Mutations in a minibinder against a DUF1659 domain-containing protein

The target is a DUF1659 domain-containing protein from Alphaproteobacteria.

Target sequence: MKTTIGAFDAATKQVKVIFTEGEIRHERPVNAVMKDGNYDKIATKERVAEVARGVAVKISVGAISTPPVLELPTEAE

Starting binder: SEEEEEEEEEILKLIEKLAQQPDYNPEDIQDYLFAEYIEKAIKKKDKKKLKKLLKVFKKIVKKDNLSEEIKKTLREIIEILEKLIAQ

A model of the two together, with the target as the first chain:
Amino acid sequence: MKTTIGAFDAATKQVKVIFTEGEIRHERPVNAVMKDGNYDKIATKERVAEVARGVAVKISVGAISTPPVLELPTEAE
Amino acid sequence: SEEEEEEEEEILKLIEKLAQQPDYNPEDIQDYLFAEYIEKAIKKKDKKKLKKLLKVFKKIVKKDNLSEEIKKTLREIIEILEKLIAQ
């Protein structure tokens, strides 16, 4: 599985993360790690790596699919 | 069992700790729980452990001190575990 960390959003204090495994693309925010009010990129990457382990498990059991926005159909249709 | 009660308490304390952080995200909590407690049982196809985890999460989801956002994410874990056990 590949993990891409997007830009930091100062309003939400989150980063957008894209998880890709084969045909599955899962995008969601992950809370950024803040240190003294500043974005800690290294610590945020470590947090995202922990989240990625759980996302990988959910993908492996079929609990995550690509969102059906503007893509029809995604599965065997 | 005493082991299930210890695991229940450990999981609940982790959830409460994460939920108290000002920047918590319920979806992050769910993914941490999959990574820390569920992954091994899934990879080993250990149905006995999956059944024990299901029982633990069903007890935790009934706790009154958890927000509905957290309970919703716990119900998702429960549904996934039930489907895995039924295979």

Every structure and effect described here is computed, and none comes from a measurement.

The first mutant changes binder tyrosine 24 to asparagine, asparagine 25 to isoleucine and phenylalanine 34 to tyrosine. Tyr24 has a backbone hydrogen bond with target Asn31, Asn25 only grazes the target, and Phe34 lies against target Gly54, Val57 and Lys58. The predicted effect is strongly negative. No reliable binding arrangement emerges, and the three mutations cannot be judged separately.

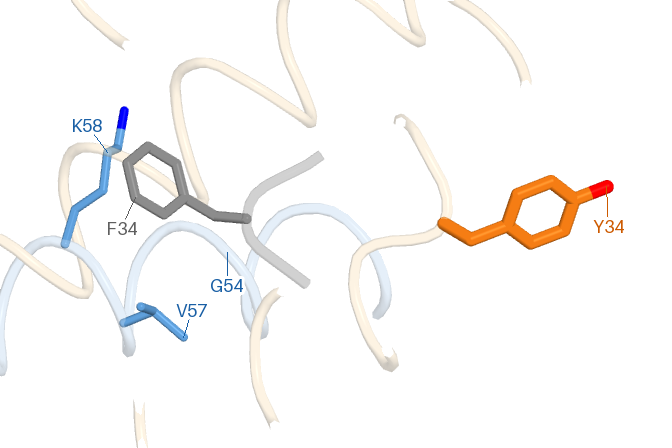
Phenylalanine 34 to tyrosine, overlaid on the earlier pose, with the old side chain gray, the new one orange and target Gly54, Val57 and Lys58 blue. Throughout, dashed lines are the polar contacts of just the one model drawn; the discussion ignores those that don't recur across predictions.

Again from the start, glutamate 27 goes to glutamine, glutamine 30 to phenylalanine and alanine 35 to leucine. The original residues, all in helix 2, contact target Arg28, Lys58 and Arg53 respectively. The modelled interaction gets weaker. Each replacement keeps its partner, but the binder shifts, and its Asp23 and Asp28 lose their salt bridges to target Arg47 and Arg28. The added bulk may displace the helix.

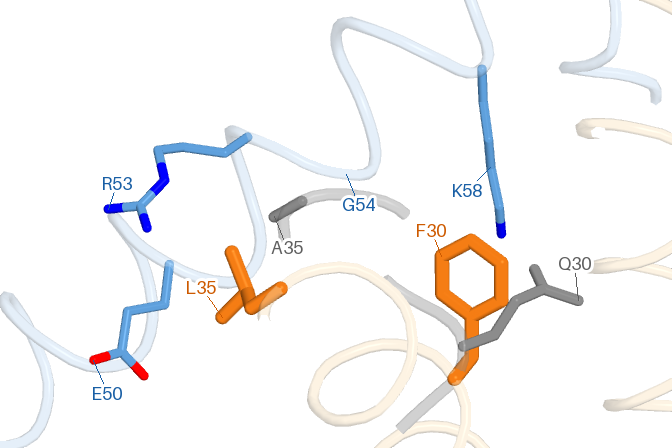
Alanine 35 to leucine and glutamine 30 to phenylalanine, with target Glu50, Arg53 and Lys58.

Binder aspartate 28, which forms a salt bridge with target Arg28 and touches target Val51, becomes asparagine. This is expected to reduce affinity sharply. The binder can no longer be placed with confidence, and since the two side chains are similar in size, the missing charge is the likely cause.

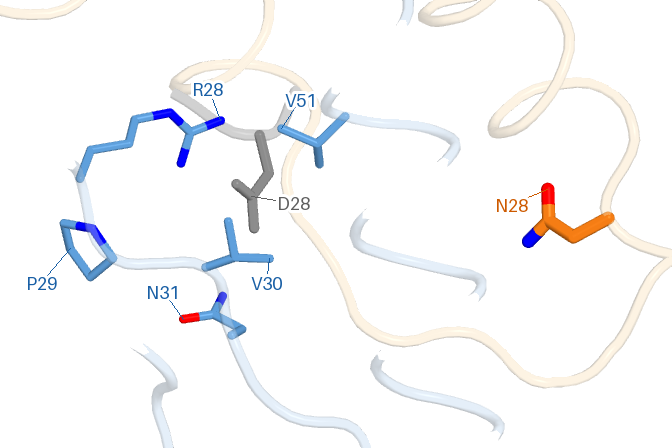
Aspartate 28 to asparagine, overlaid on the earlier pose near target Arg28 and Val51.

Next come aspartate 31 to methionine and phenylalanine 34 to histidine. Asp31 bridges target Arg28 and Lys58 and touches Val51 and Gly54, on the target helix that Phe34 also covers. The modelled interface deteriorates badly, leaving the placement uncertain. Either the lost charge or the more polar ring could be responsible.

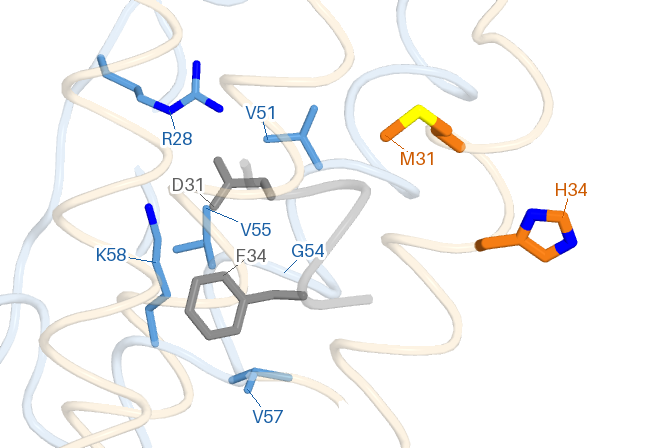
Aspartate 31 to methionine and phenylalanine 34 to histidine, overlaid on the earlier pose near target Arg28, Gly54 and Lys58.

Phenylalanine 34 to threonine, made alone, replaces the ring over target Gly54, Val57 and Lys58. The mutant is predicted to bind far more weakly and has no dependable docked position. Glycine leaves the helix surface exposed, and a short, polar, branched side chain probably covers it poorly.

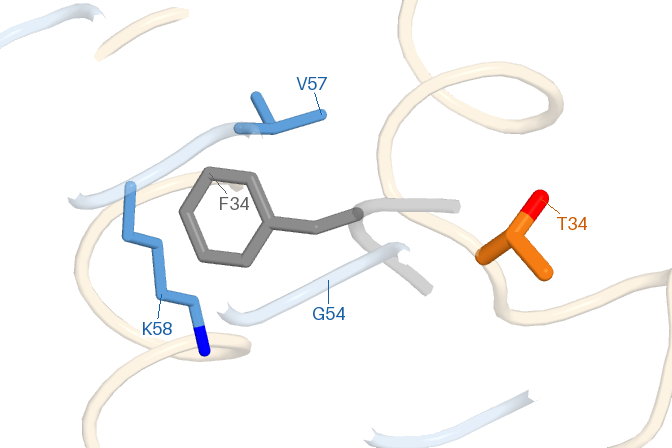
Phenylalanine 34 to threonine, with target Gly54, Val57 and Lys58.

Asparagine 25 to serine alters a binder loop residue that brushes target Gln14, Arg28, Pro29 and Asn31. The modelled interface improves, and this mutant replaces the starting design as the current lead. Ser25 only skims target Arg28 and Asn31. Binder Tyr24 gains a hydrogen bond to target Glu50, while binder Asp23 and Glu39 lose bonds to target Asn31 and Arg53. The loop may settle differently, but these contacts offer no clear explanation.

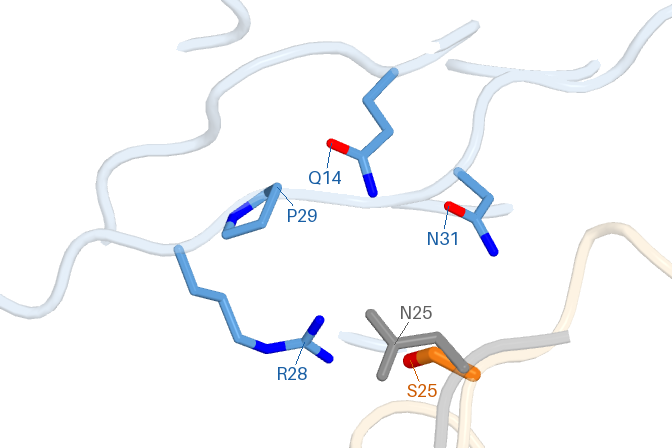
Asparagine 25 to serine, with target Gln14, Arg28, Pro29 and Asn31.

The next mutant adds aspartate 23 to serine, tyrosine 32 to isoleucine and lysine 51 to arginine. Asp23 holds target Arg47 by a salt bridge and a backbone hydrogen bond, Tyr32 hardly reaches target Glu50, and binder Lys51 has no lasting target contact. The predicted effect is positive, and all three join the current lead. Ser23 hydrogen bonds to target Arg47 and has backbone bonds with both it and Asn31, Ile32 rests against target Glu50, and Arg51 stays unengaged. The first two mutations seem the likelier contributors, though neither is isolated.

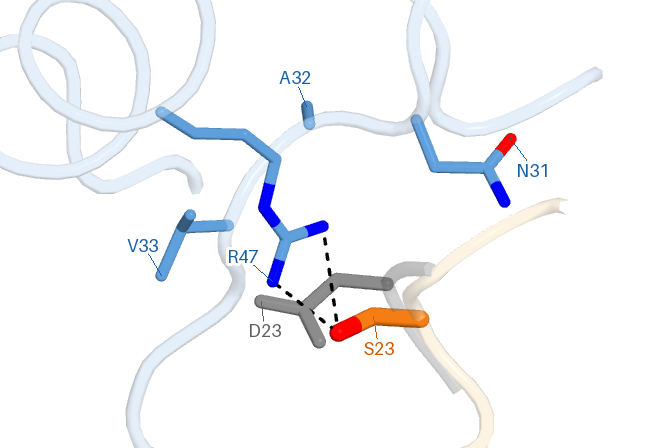
Aspartate 23 to serine, with target Asn31 and Arg47.

Serine 23 to threonine is paired with aspartate 28 to isoleucine. Ser23 bonds to target Asn31 and Arg47, and Asp28 meets target Arg28 and Val51. The modelled interaction gets much weaker. Thr23 preserves the serine's bonds, whereas Ile28 touches target Val30 and Val51 without a salt bridge. Nonpolar contact apparently cannot replace that charge pair.

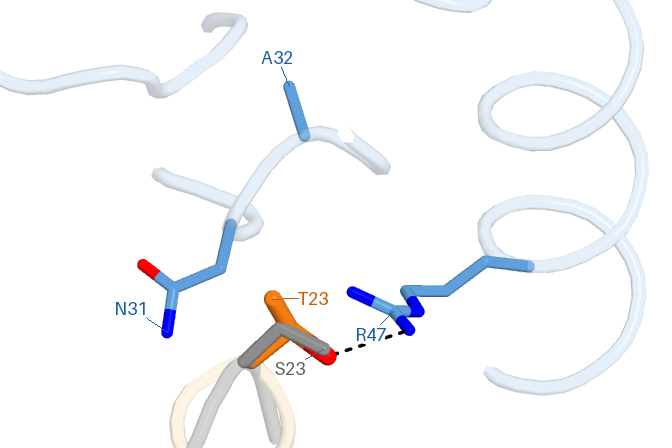
Serine 23 to threonine, with target Asn31, Ala32 and Arg47.

Aspartate 28 to lysine reverses the charge beside target Arg28 and Val51. A large drop in affinity is expected. The complex is poorly defined, plausibly because lysine repels the arginine that aspartate attracts.

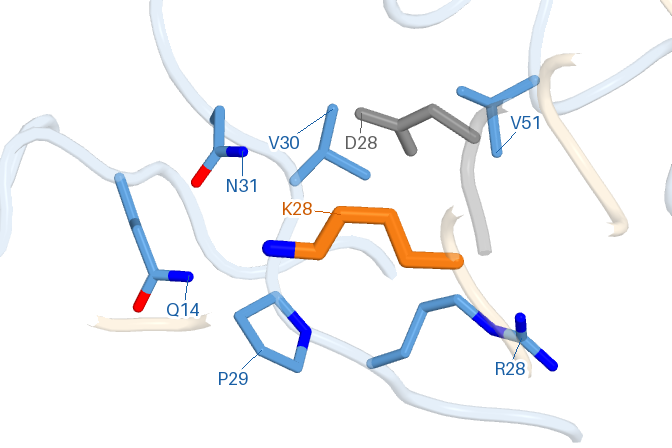
Aspartate 28 to lysine, with target Arg28, Val30 and Val51.

Glutamate 27 to leucine and glutamate 36 to arginine replace salt bridge partners of target Arg28 and Arg53 respectively. This mutant is predicted to bind more tightly and becomes the current lead. Leu27 lies along target Arg28, Arg36 forms a salt bridge with target Glu50, and binder Tyr24 moves its hydrogen bond from Glu50 to target Arg47. The gain could come from the new charge pair, from leucine against the arginine's carbon chain, or from both.

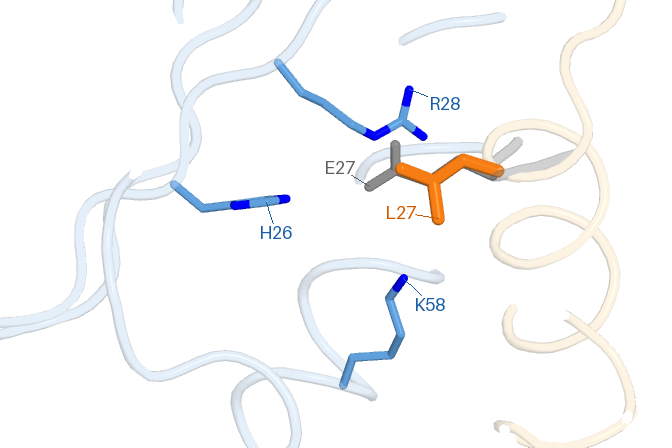
Glutamate 27 to leucine, with target His26, Arg28 and Lys58.

Aspartate 28 and isoleucine 32 both go to tyrosine. In the current lead they pair with target Arg28 and touch target Glu50 respectively. The modelled interface deteriorates severely, with no trustworthy placement. This fits the other replacements of Asp28, although two large rings may also crowd the site.

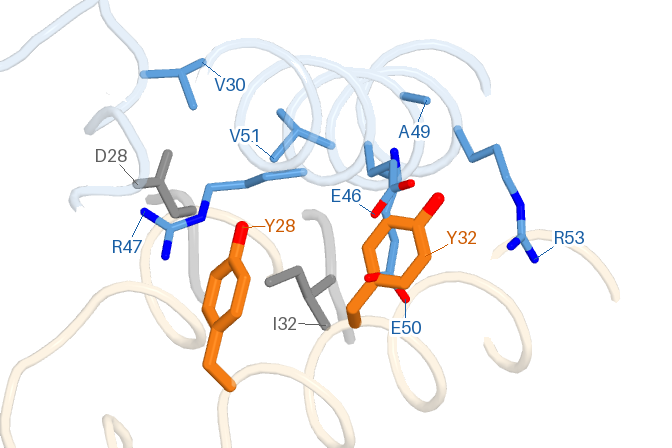
Aspartate 28 and isoleucine 32 to tyrosine, overlaid on the earlier pose near target Val30, Glu50 and Val51.

Leucine 27 to tryptophan and aspartate 31 to valine change two neighbours of target Arg28, with Asp31 also bridging to target Lys58. Predicted affinity falls steeply, and the binder's position becomes unclear. Losing the aspartate's salt bridges is a plausible cause, but tryptophan's bulk may contribute.

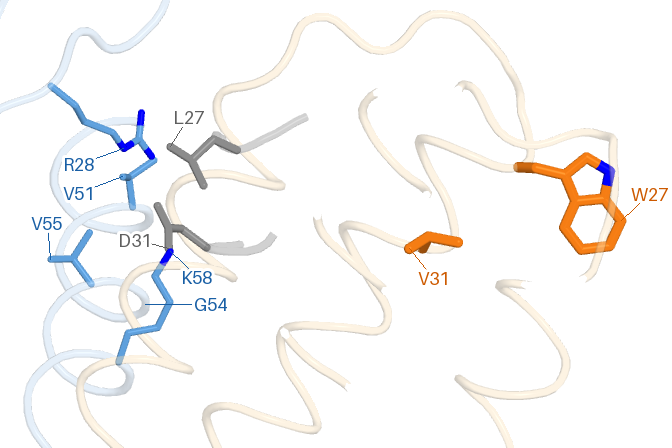
Aspartate 31 to valine and leucine 27 to tryptophan, overlaid on the earlier pose near target Arg28 and Lys58.

Alanine 35 to valine enlarges a residue that sits against target Arg53 and shares a backbone hydrogen bond with it. The predicted effect is large and negative. Val35 still touches Arg53, but the hydrogen bond disappears and binder Phe34 leaves target Gly54. As with the earlier leucine, a bigger side chain probably disturbs the close fit of the helices.

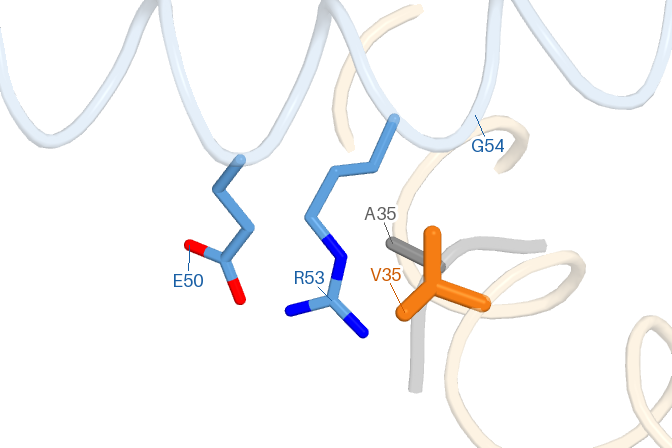
Alanine 35 to valine, with target Glu50, Arg53 and Gly54.

Three adjacent mutations follow: phenylalanine 34 to arginine, alanine 35 to arginine and arginine 36 to valine. The old residues line the target helix from Glu50 to Lys58. Binding is predicted to be much weaker, and no convincing complex forms. Two new arginines near target Arg53 and Lys58 could bring crowding and repulsion, and valine cannot pair with Glu50.

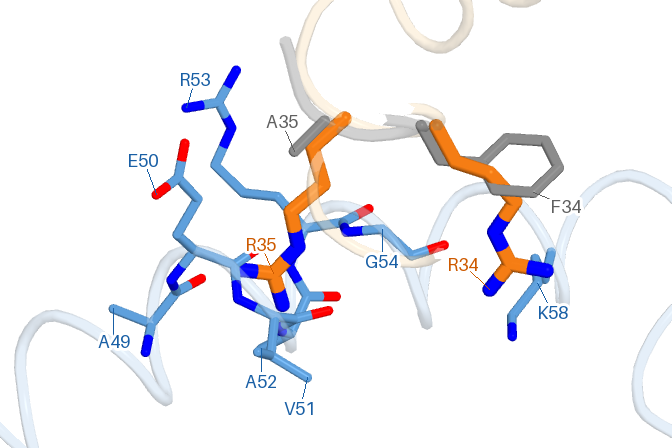
Alanine 35 and phenylalanine 34 to arginine, overlaid on the earlier pose near target Arg53, Gly54 and Lys58.

Another mutant combines aspartate 31 to glutamine, phenylalanine 34 to isoleucine and glutamate 39 to arginine. Asp31 pairs with target Arg28 and Lys58, Phe34 covers target Gly54, and Glu39 pairs with target Arg53 beside Val57. The modelled interaction weakens greatly, and its geometry is unresolved. Removing two acids opposite a basic surface may be the reason, though isoleucine's share is unknown.

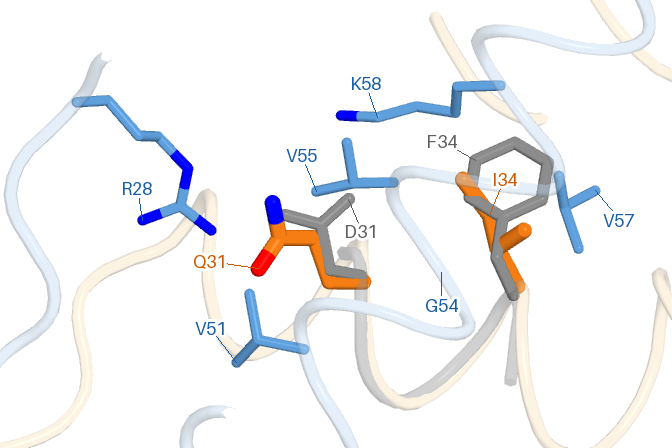
Aspartate 31 to glutamine and phenylalanine 34 to isoleucine, overlaid on the earlier pose near target Arg28, Gly54 and Lys58.

Glutamine 30 to glutamate comes with phenylalanine 34 to leucine and lysine 45 to arginine. Gln30 hydrogen bonds to target Lys58, Phe34 covers the patch around target Gly54, and Lys45 has no regular target partner. Predicted affinity is essentially unchanged, so the current lead stays. Glu30 forms a salt bridge with Lys58, Leu34 keeps the ring's partners, and Arg45 remains uninvolved. An aromatic ring appears dispensable in this combination.

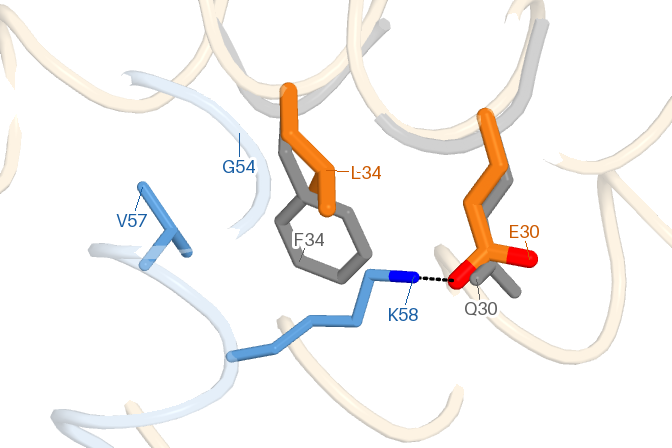
Phenylalanine 34 to leucine and glutamine 30 to glutamate, with target Gly54, Val57 and Lys58.

Leucine 27 and phenylalanine 34 each go to methionine, and isoleucine 80 to valine. Their target partners are Arg28, the Gly54 patch and Ala63 respectively. The predicted effect is about neutral, and the mutations are not kept. Both methionines retain those partners, while Val80 meets target Val61 instead. Flexible nonpolar chains seem able to cover the same surfaces.

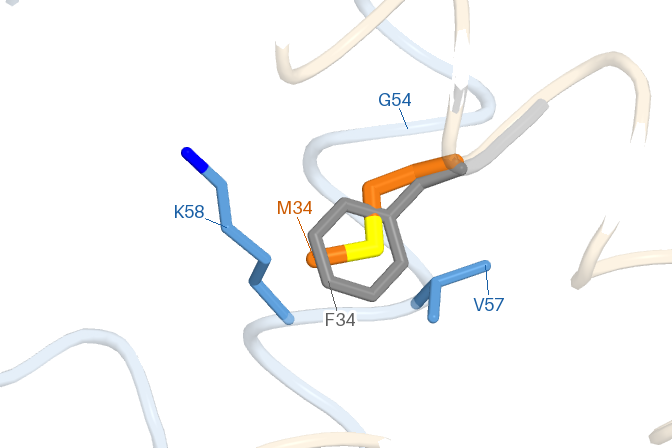
Phenylalanine 34 to methionine, with target Gly54, Val57 and Lys58.

Lysine 13, which has no persistent target contact, and isoleucine 42, which touches target Val61, both go to alanine. The modelled interaction holds about level, and the current lead is retained. Ala42 only grazes target Val57, while binder Gln30, Ala35 and Glu39 gain contacts and Tyr24 loses its hydrogen bond to target Arg47. The Ile42 contact is probably peripheral.

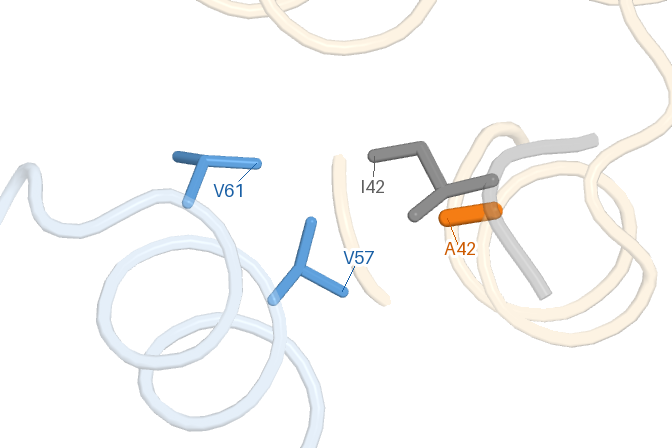
Isoleucine 42 to alanine, with target Val57 and Val61.

The best design overall carries aspartate 23 to serine, asparagine 25 to serine, glutamate 27 to leucine, tyrosine 32 to isoleucine, glutamate 36 to arginine and lysine 51 to arginine. Its interface is modelled with confidence, and it is predicted to bind far more tightly than the starting design.

Final binder: SEEEEEEEEEILKLIEKLAQQPSYSPLDIQDILFARYIEKAIKKKDKKKLRKLLKVFKKIVKKDNLSEEIKKTLREIIEILEKLIAQ

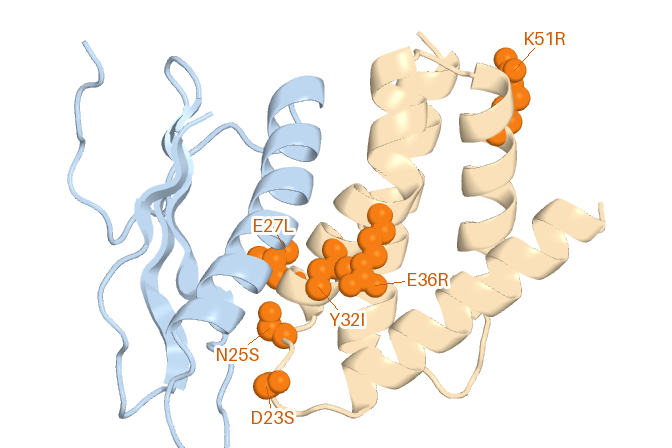
The final complex, with the target pale blue, the binder pale orange and side chains that differ from the start as orange spheres.

Against this target, the predictions favor a binder helix with acids facing target Arg28 and Lys58 and a close fit around target Gly54. Single mutations give the clearest support to binder Asp28 for its charge, Phe34 for nonpolar cover and Ala35 for its small size. Leucine and methionine are also tolerated at 34 alongside other mutations. Asp31 looks important too, although it is never changed alone.

Around this core, the predictions favor serine at binder position 25. In combination, they also favor Ser23 bonding to target Asn31 and Arg47, Leu27 against target Arg28, and Ile32 and Arg36 at target Glu50. Binder positions 42 and 80 appear more forgiving. The changes to avoid, by these predictions, are neutralizing or reversing the charge at 28, probably removing it at 31, placing a small polar residue at 34, and adding bulk at 35.